# Reshaping a nanobody against a bacterial lipoprotein

The surface this nanobody covers is a patchwork: a helix carrying charged and hydrophobic side chains, a stretch of beta strand, and neighboring loops. It belongs to a putative periplasmic or secreted lipoprotein from bacteria.

The target sequence: MPKRYTSRELIKLAEEYGWELVSVKGDHHNFKHQESRFVVTIVHPQKDVPIGRAVNTVKKIKLEVK

The starting nanobody: QVQLQESGGGLVQAGGSLRLSCAASERLFGSAAMGWFRQGPGKEREFAAAISRNGGSTYYADSVKGRFTISRDNDKNTVYLQMNSLKPDDTAVYYCAATYSRSSSSLFNPDYYIYWGQGTQVTVSS

Computed backbone of the complex, before any changes:
Amino acid sequence: MPKRYTSRELIKLAEEYGWELVSVKGDHHNFKHQESRFVVTIVHPQKDVPIGRAVNTVKKIKLEVK
Amino acid sequence: QVQLQESGGGLVQAGGSLRLSCAASERLFGSAAMGWFRQGPGKEREFAAAISRNGGSTYYADSVKGRFTISRDNDKNTVYLQMNSLKPDDTAVYYCAATYSRSSSSLFNPDYYIYWGQGTQVTVSS
């Protein structure tokens, strides 16, 4: 079973993997990483991130998606 | 990984003063607004004070206005809570916390805070 994530956990994970906050617009927290073409956007606060979105976000954070 | 560390708590008599410090990592300090929350015996954690990312705005719970002052020192990546005219009701564990939110209303709500210190005890005796 995939781990369920809060938005707080996703933001902490992104920063642990070297993603840097580049803007905050409303609840949308936007992160970039020099080794990735993606912008990772995390809506915060959100106590229970939908599993599909969380899995995709974690893959991007861990640089597992090209 | 420790991103925030409180210090300066202790035992003080009513009417006295204490200054709490919260040291933050350089990355977090430059990106975040900072807040102080407190949890007294048998009580829920409550907002005490907050300061905006750039230090331009300060916010206080009604229960501490006029007695507590929050400030930040960007050279030391440190936020201070100066607590004057302390009362026994100020007895609590004090937590430093950080949020990326830019909304002033979010600063009162602990759910917006991402990083938290471990807390420092303040005990005010009569």

Residues are numbered sequentially along each chain, with no antibody numbering scheme. Every structure and outcome here is computed, and none has been tested experimentally.

All mutations are in the nanobody, mostly in its third binding loop, CDR3. Each mutant is built on and compared with the running best, initially the starting design.

## Y113->H and Y115->F

Y113 grazes the target's R8, while Y115 lies against target K12 and E15 and hydrogen-bonds to E15. What happens with other rings?

The mutant is predicted to bind far more weakly, with no reliable pose. Phenylalanine lacks the hydroxyl for that hydrogen bond, though either mutation could be responsible.

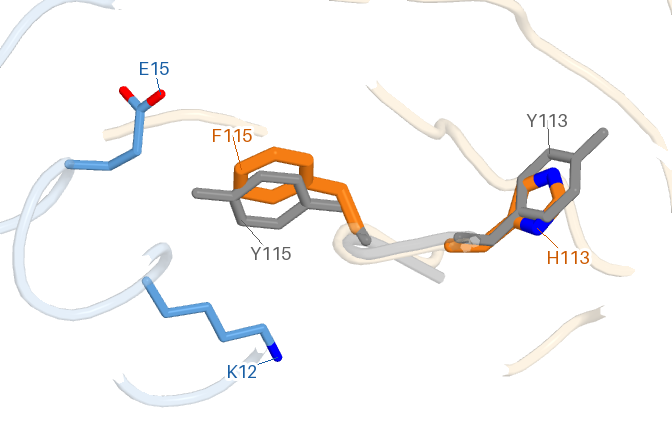
Y115->F and Y113->H near target K12 and E15, with old side chains gray, new ones orange and target residues blue. Dashes in these pictures mark polar contacts in a single prediction; a bond that most other predictions lack is treated as absent in the text.

## D111->V and Y112->R

D111 forms a salt bridge with target K47. Y112 rests on target P45 and makes a backbone hydrogen bond to H44. How do valine and arginine compare?

They bring a large predicted loss and no settled pose. Valine cannot pair with lysine, and arginine may be a poor replacement for a ring against proline.

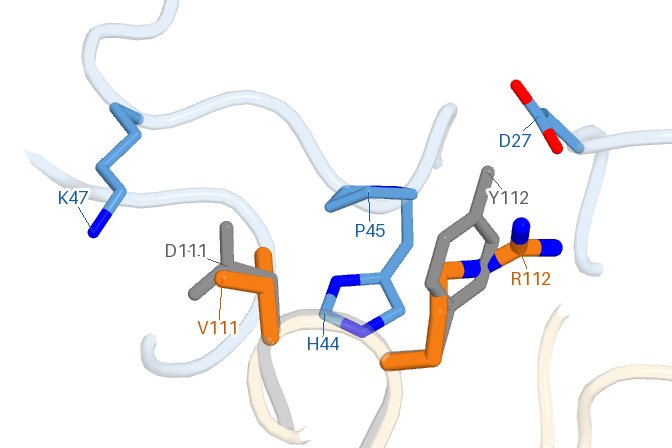
Y112->R and D111->V, overlaid on the earlier pose, with target D27, H44, P45 and K47.

## Y112->W and Y115->R

What if a larger ring replaces Y112 at the target's H44 and P45, and arginine replaces Y115 at its K12 and E15?

Predicted binding is much weaker, and the placement uncertain. Arginine could pair with E15, but might also repel K12.

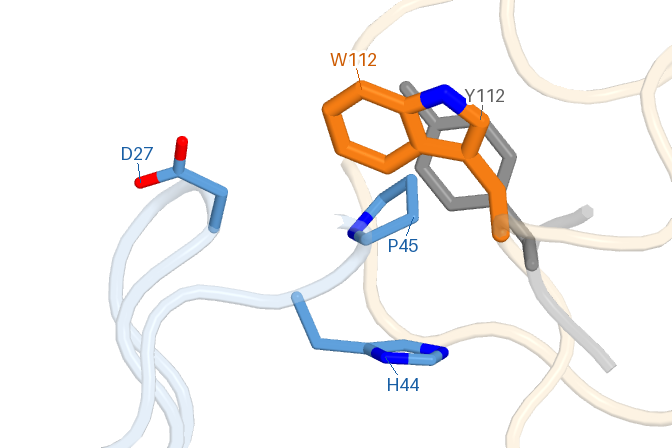
Y112->W beside target D27, H44 and P45.

## S31->N and A32->S

Neither of these CDR1 residues keeps a consistent contact with the target. What do slightly larger polar side chains do?

This mutant is predicted to bind more tightly and becomes the running best. N31 now leans on target L21, while S32 stays out of contact. The nanobody's R27 stops nestling against target E15 but retains their salt bridge. The added contact may help, though the two mutations are not tried separately.

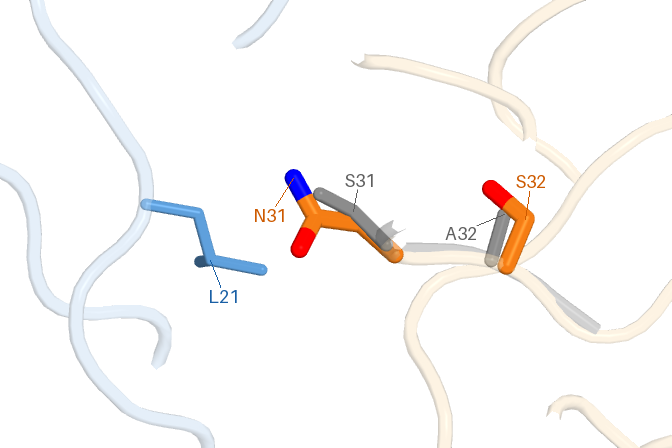
S31->N and A32->S near target L21.

## Y112->H and Y113->F

Y112 meets target H44 and P45, and Y113 brushes R8. Are these aromatic rings interchangeable with others?

The result is a large predicted loss, without a dependable pose. Histidine may cover P45 less well, and the lost hydroxyl at 113 could also matter.

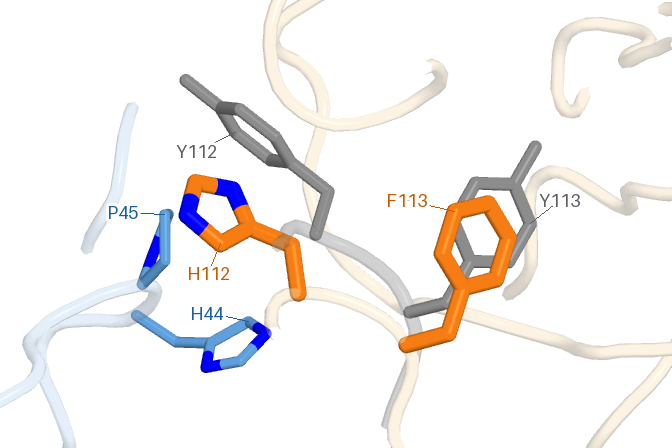
Y112->H and Y113->F with target H44 and P45.

## R27->G and Y112->V

How does the nanobody fare with smaller residues replacing R27, salt-bridged to target E15, and Y112, which meets target H44 and P45?

It is predicted to bind far more weakly and finds no convincing position. Plausibly, it misses both the charge pair and the broad ring.

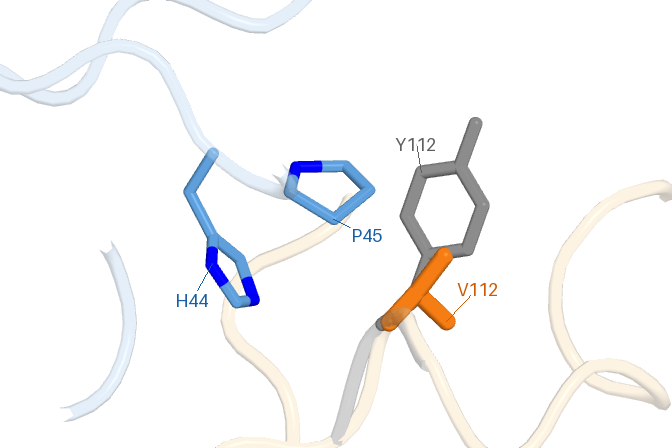
Y112->V, overlaid on the earlier pose, with target H44 and P45.

## N54->S and R102->D

N54, in CDR2, has no regular partner on the target, while R102 lies against target V24. What follows from shrinking one and reversing the other's charge?

A predicted gain follows, and both mutations join the running best. Neither new residue holds a contact, so the contacts do not explain the improvement.

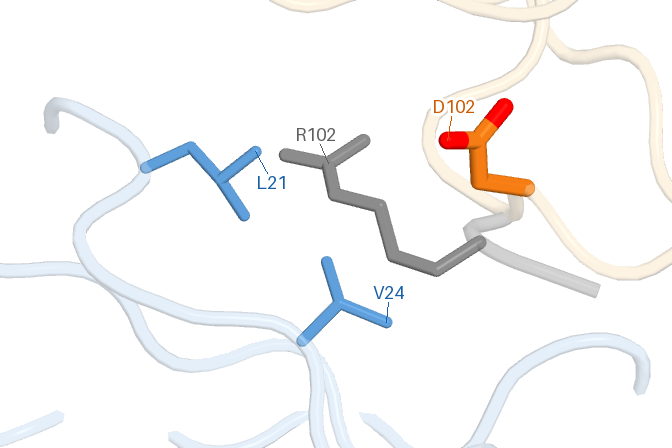
R102->D near target L21 and V24.

## R27->S and D111->E

R27 still pairs with target E15. In this running best, D111 sits against target P45 and makes a backbone hydrogen bond to H44. What do serine and a longer acid change?

The mutant is predicted to bind more weakly. S27 loses touch with the target, and E111 only skims H44 and P45. Keeping the negative charge apparently does not preserve the fit, though the lost salt bridge could also account for the drop.

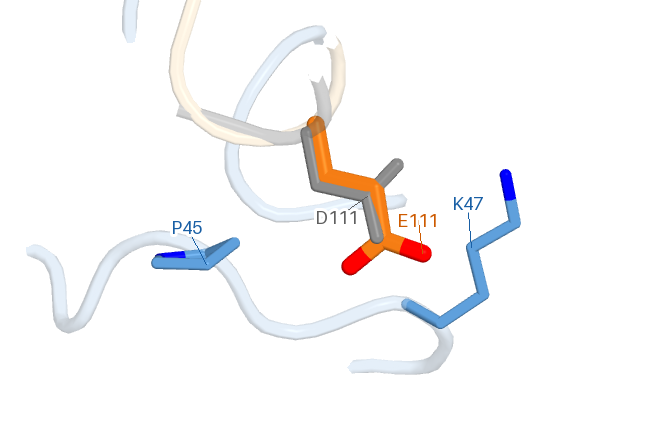
D111->E with target P45 and K47.

## Y112->W and Y115->I

Y112 contacts target H44 and P45, and Y115 contacts K12 and E15. Does tryptophan at 112 behave differently alongside isoleucine?

Again the predicted loss is large and the pose unresolved. Tryptophan may be too bulky, but both mutants carrying it also give up Y115.

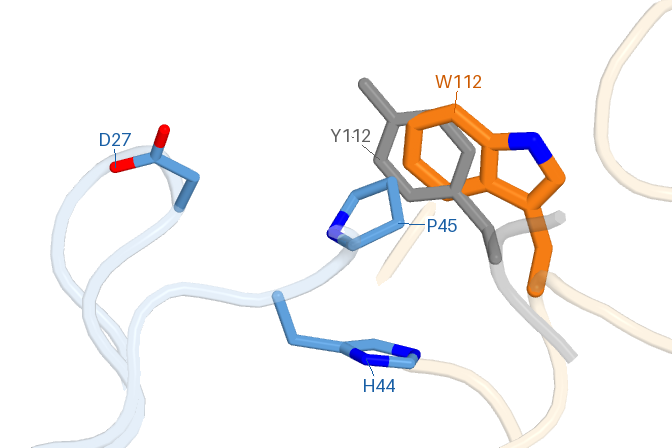
Y112->W beside target D27, H44 and P45.

## D111->G and I114->V

D111 touches target H44 and P45. I114 tucks against target I11 and H44, with a backbone hydrogen bond to R8. What does trimming both do?

Predicted binding weakens. V114 keeps the same partners, and G111 keeps the backbone bond to H44 but loses P45. Backbone bonds can outlast side-chain changes, so the cost may lie in thinner packing or a floppier loop.

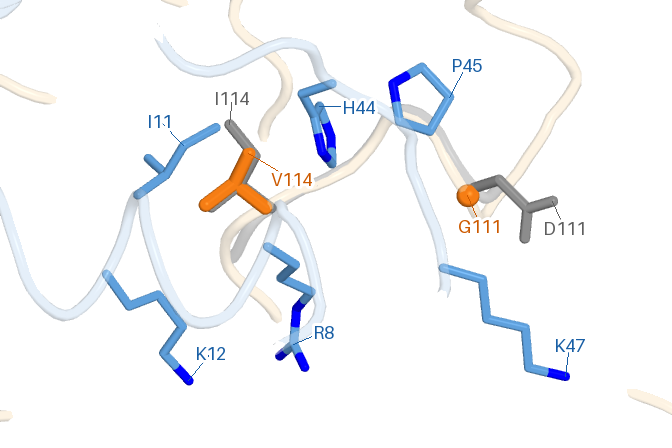
I114->V and D111->G with target R8, I11, K12, H44, P45 and K47.

## Y100->F and S101->G

Y100 hydrogen-bonds to target E15 and fits against E15, L21 and H29, while S101 grazes H29. How much changes when both lose their hydroxyls?

The mutant is predicted to bind much more weakly, with no trustworthy pose. Phenylalanine cannot donate the bond to E15, and glycine may loosen the loop.

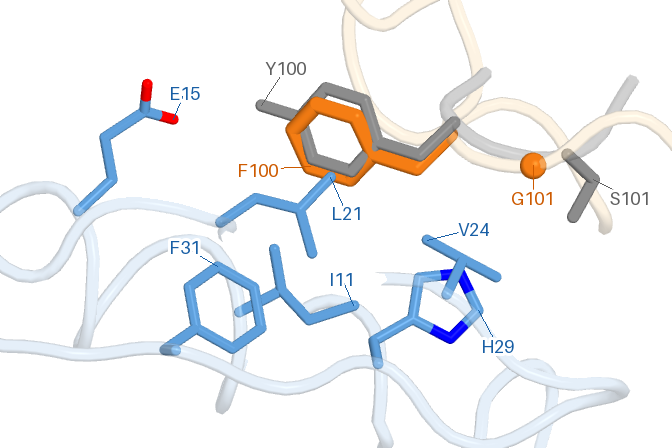
Y100->F and S101->G with target I11, E15, L21, V24, H29 and F31.

## Y113->W and Y115->W

Y113 lightly touches target R8, and Y115 lies along K12 and E15, hydrogen-bonding to the latter. How do two tryptophans fit?

The predicted loss is large. W113 still brushes R8, and W115 still covers K12 and E15, but the hydrogen bond disappears. The nanobody's Y100 also stops pressing against E15, suggesting that the extra bulk disturbs the fit around this glutamate.

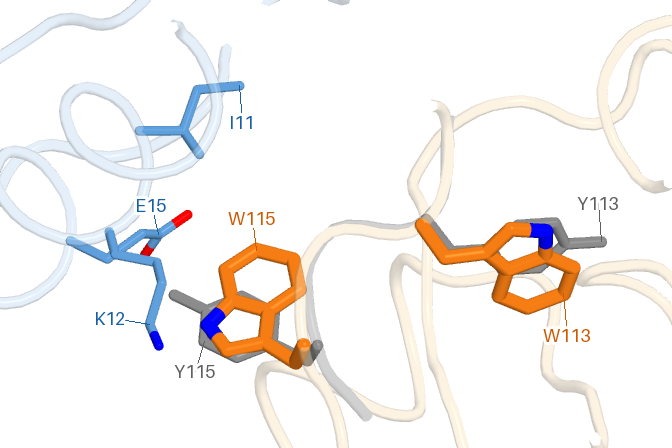
Y115->W and Y113->W with target I11, K12 and E15.

## Y100->L and I114->L

What does leucine do in place of Y100, at target E15, L21 and H29, and I114, at target R8, I11 and H44?

Predicted binding falls sharply, and no clear pose emerges. L100 has neither ring nor hydroxyl, and leucine's different branching may fit poorly at 114.

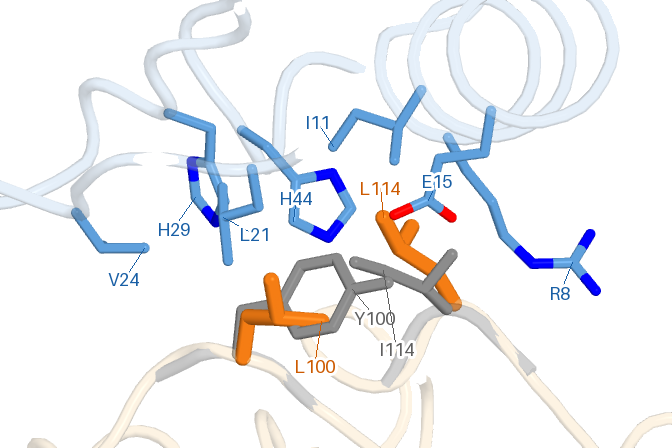
Y100->L and I114->L, overlaid on the earlier pose, with target R8, I11, E15, L21, V24, H29 and H44.

## N31->Y and Y100->N

N31 and Y100 both touch target L21, and Y100 also reaches E15 and H29. What if they trade side chains?

The swap gives a large predicted loss and an uncertain placement. Asparagine can donate hydrogen bonds, but is probably too short to do Y100's job.

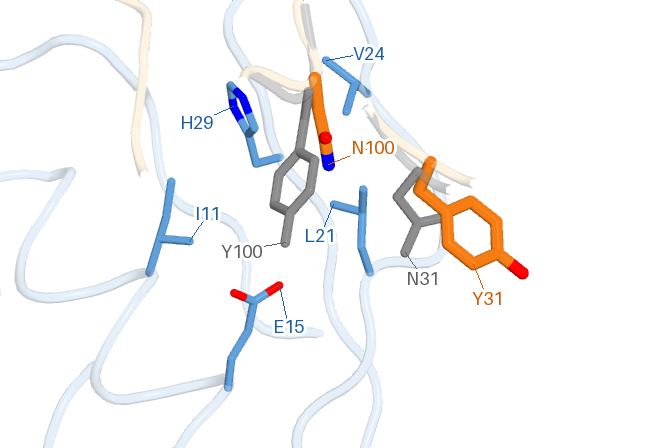
Y100->N and N31->Y, overlaid on the earlier pose, with target I11, E15, L21, V24 and H29.

## S101->Q and F108->I

S101 just reaches target H29, and F108 makes no lasting target contact. What comes of glutamine and isoleucine?

The mutant is predicted to bind more tightly and takes over as the running best. Q101 settles against target H29 and hydrogen-bonds to D27 and the backbones of G26 and H44. Its long, amide-tipped side chain seems to reach polar groups that serine cannot. I108 remains off the interface, though it may contribute indirectly.

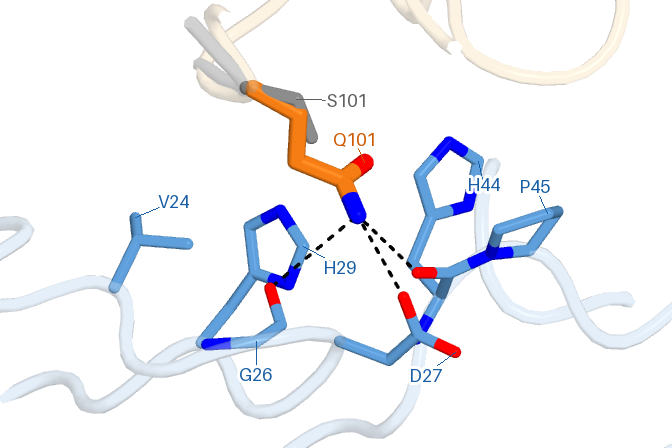
S101->Q with target V24, G26, D27, H29, H44 and P45.

## Y100->F and Q101->N

Y100 hydrogen-bonds to target E15, and Q101 to target G26, D27 and H44. What is the effect of two conservative changes?

It is a large predicted loss, leaving no reliable pose. The hydroxyl at 100 is gone again, and the shorter amide may fall short of its partners.

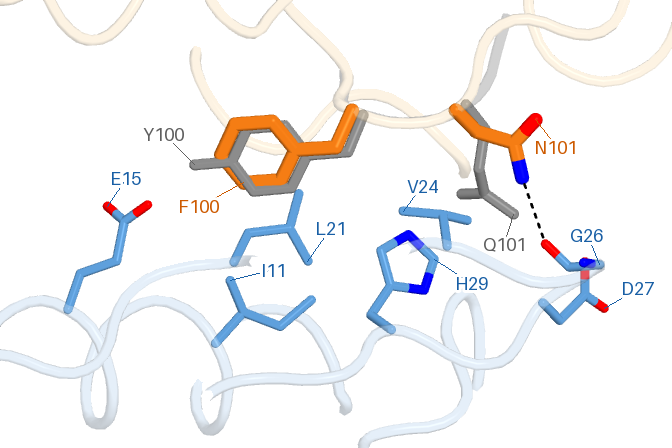
Y100->F and Q101->N with target I11, E15, L21, V24, G26, D27 and H29.

## R27->P and I114->Y

The nanobody's R27 no longer holds a target contact, while I114 meets target R8, I11 and H44. How do proline and tyrosine fare?

The mutant is predicted to bind far more weakly, its position unresolved. Tyrosine may crowd the space at 114, or proline may distort CDR1.

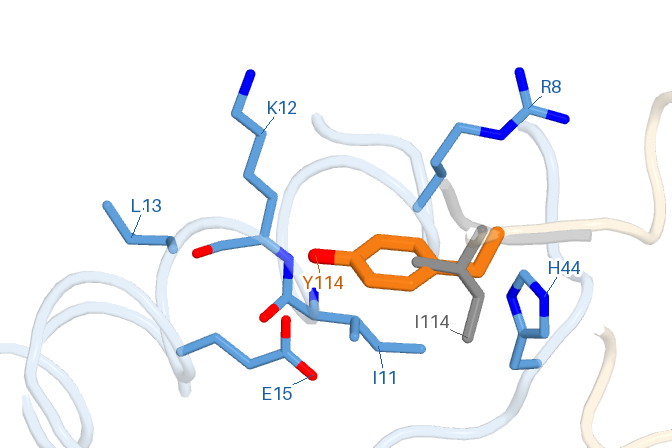
I114->Y with target R8, I11, K12, L13, E15 and H44.

## R27->N and Y115->K

R27 is out of contact, and Y115 lies on target K12 and E15. What happens with asparagine at the first and lysine at the second?

Predicted binding drops steeply, with no well-defined pose. As with arginine, a positive charge near E15 seems no substitute for the tyrosine.

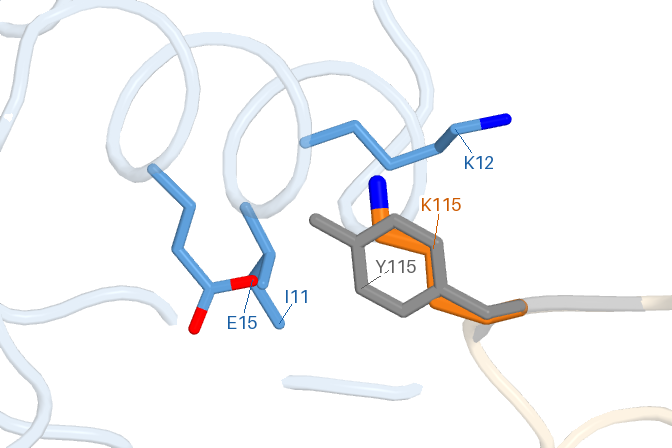
Y115->K, overlaid on the earlier pose, with target I11, K12 and E15.

## D111->S and Y115->F

In the running best, D111 again pairs with target K47, and Y115 hydrogen-bonds to target E15. How does the nanobody respond to serine and phenylalanine?

It shows a large predicted loss. S111 only skims target H44 and P45, while F115 stays against K12 and E15 without the hydrogen bond. Keeping the ring's contacts apparently cannot make up for losing both polar links.

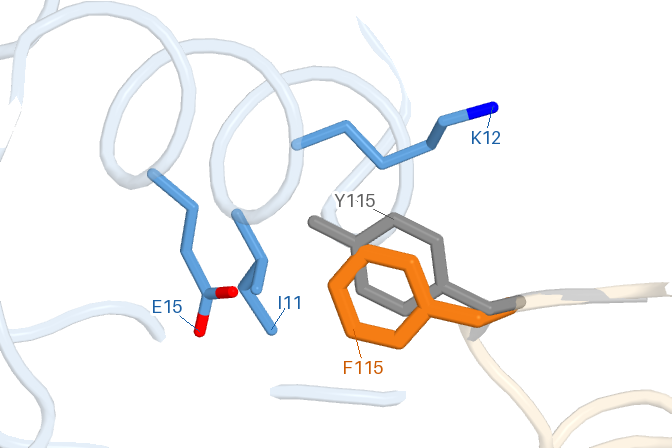
Y115->F with target I11, K12 and E15.

## The overall best design

The best design carries S31->N, A32->S, N54->S, S101->Q, R102->D and F108->I. It is predicted to bind far more tightly than the start, with a confidently modelled interface.

Its sequence: QVQLQESGGGLVQAGGSLRLSCAASERLFGNSAMGWFRQGPGKEREFAAAISRSGGSTYYADSVKGRFTISRDNDKNTVYLQMNSLKPDDTAVYYCAATYQDSSSSLINPDYYIYWGQGTQVTVSS

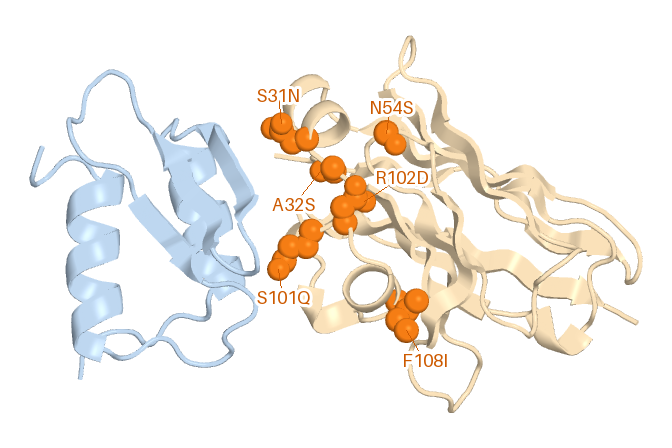
The whole final complex, with the target pale blue, the nanobody pale orange and side chains that differ from the start as orange spheres.

## What this target wants

Mutations always come in pairs here, so each position's role is an inference. The predictions favor tyrosines at nanobody positions 100 and 115, whose rings cover the target while their hydroxyls engage its E15. They also favor tyrosine at 112 against target P45, a compact branched side chain at 114, preferably isoleucine, against I11 and H44, and aspartate at 111 near K47.

Around that core, they favor glutamine at 101, reaching the target's loops, and asparagine at 31, touching L21. Away from direct contact, they support keeping S32, S54, D102 and I108.

The changes they disfavor are removing the hydroxyls that meet target E15, putting a positive charge at 115, resizing the ring at 112 and adding bulk at 114. Every mutant that replaces Y100, Y112 or Y115 is predicted to bind far more weakly, while the predicted gains all come from positions that begin with little or no hold on the target.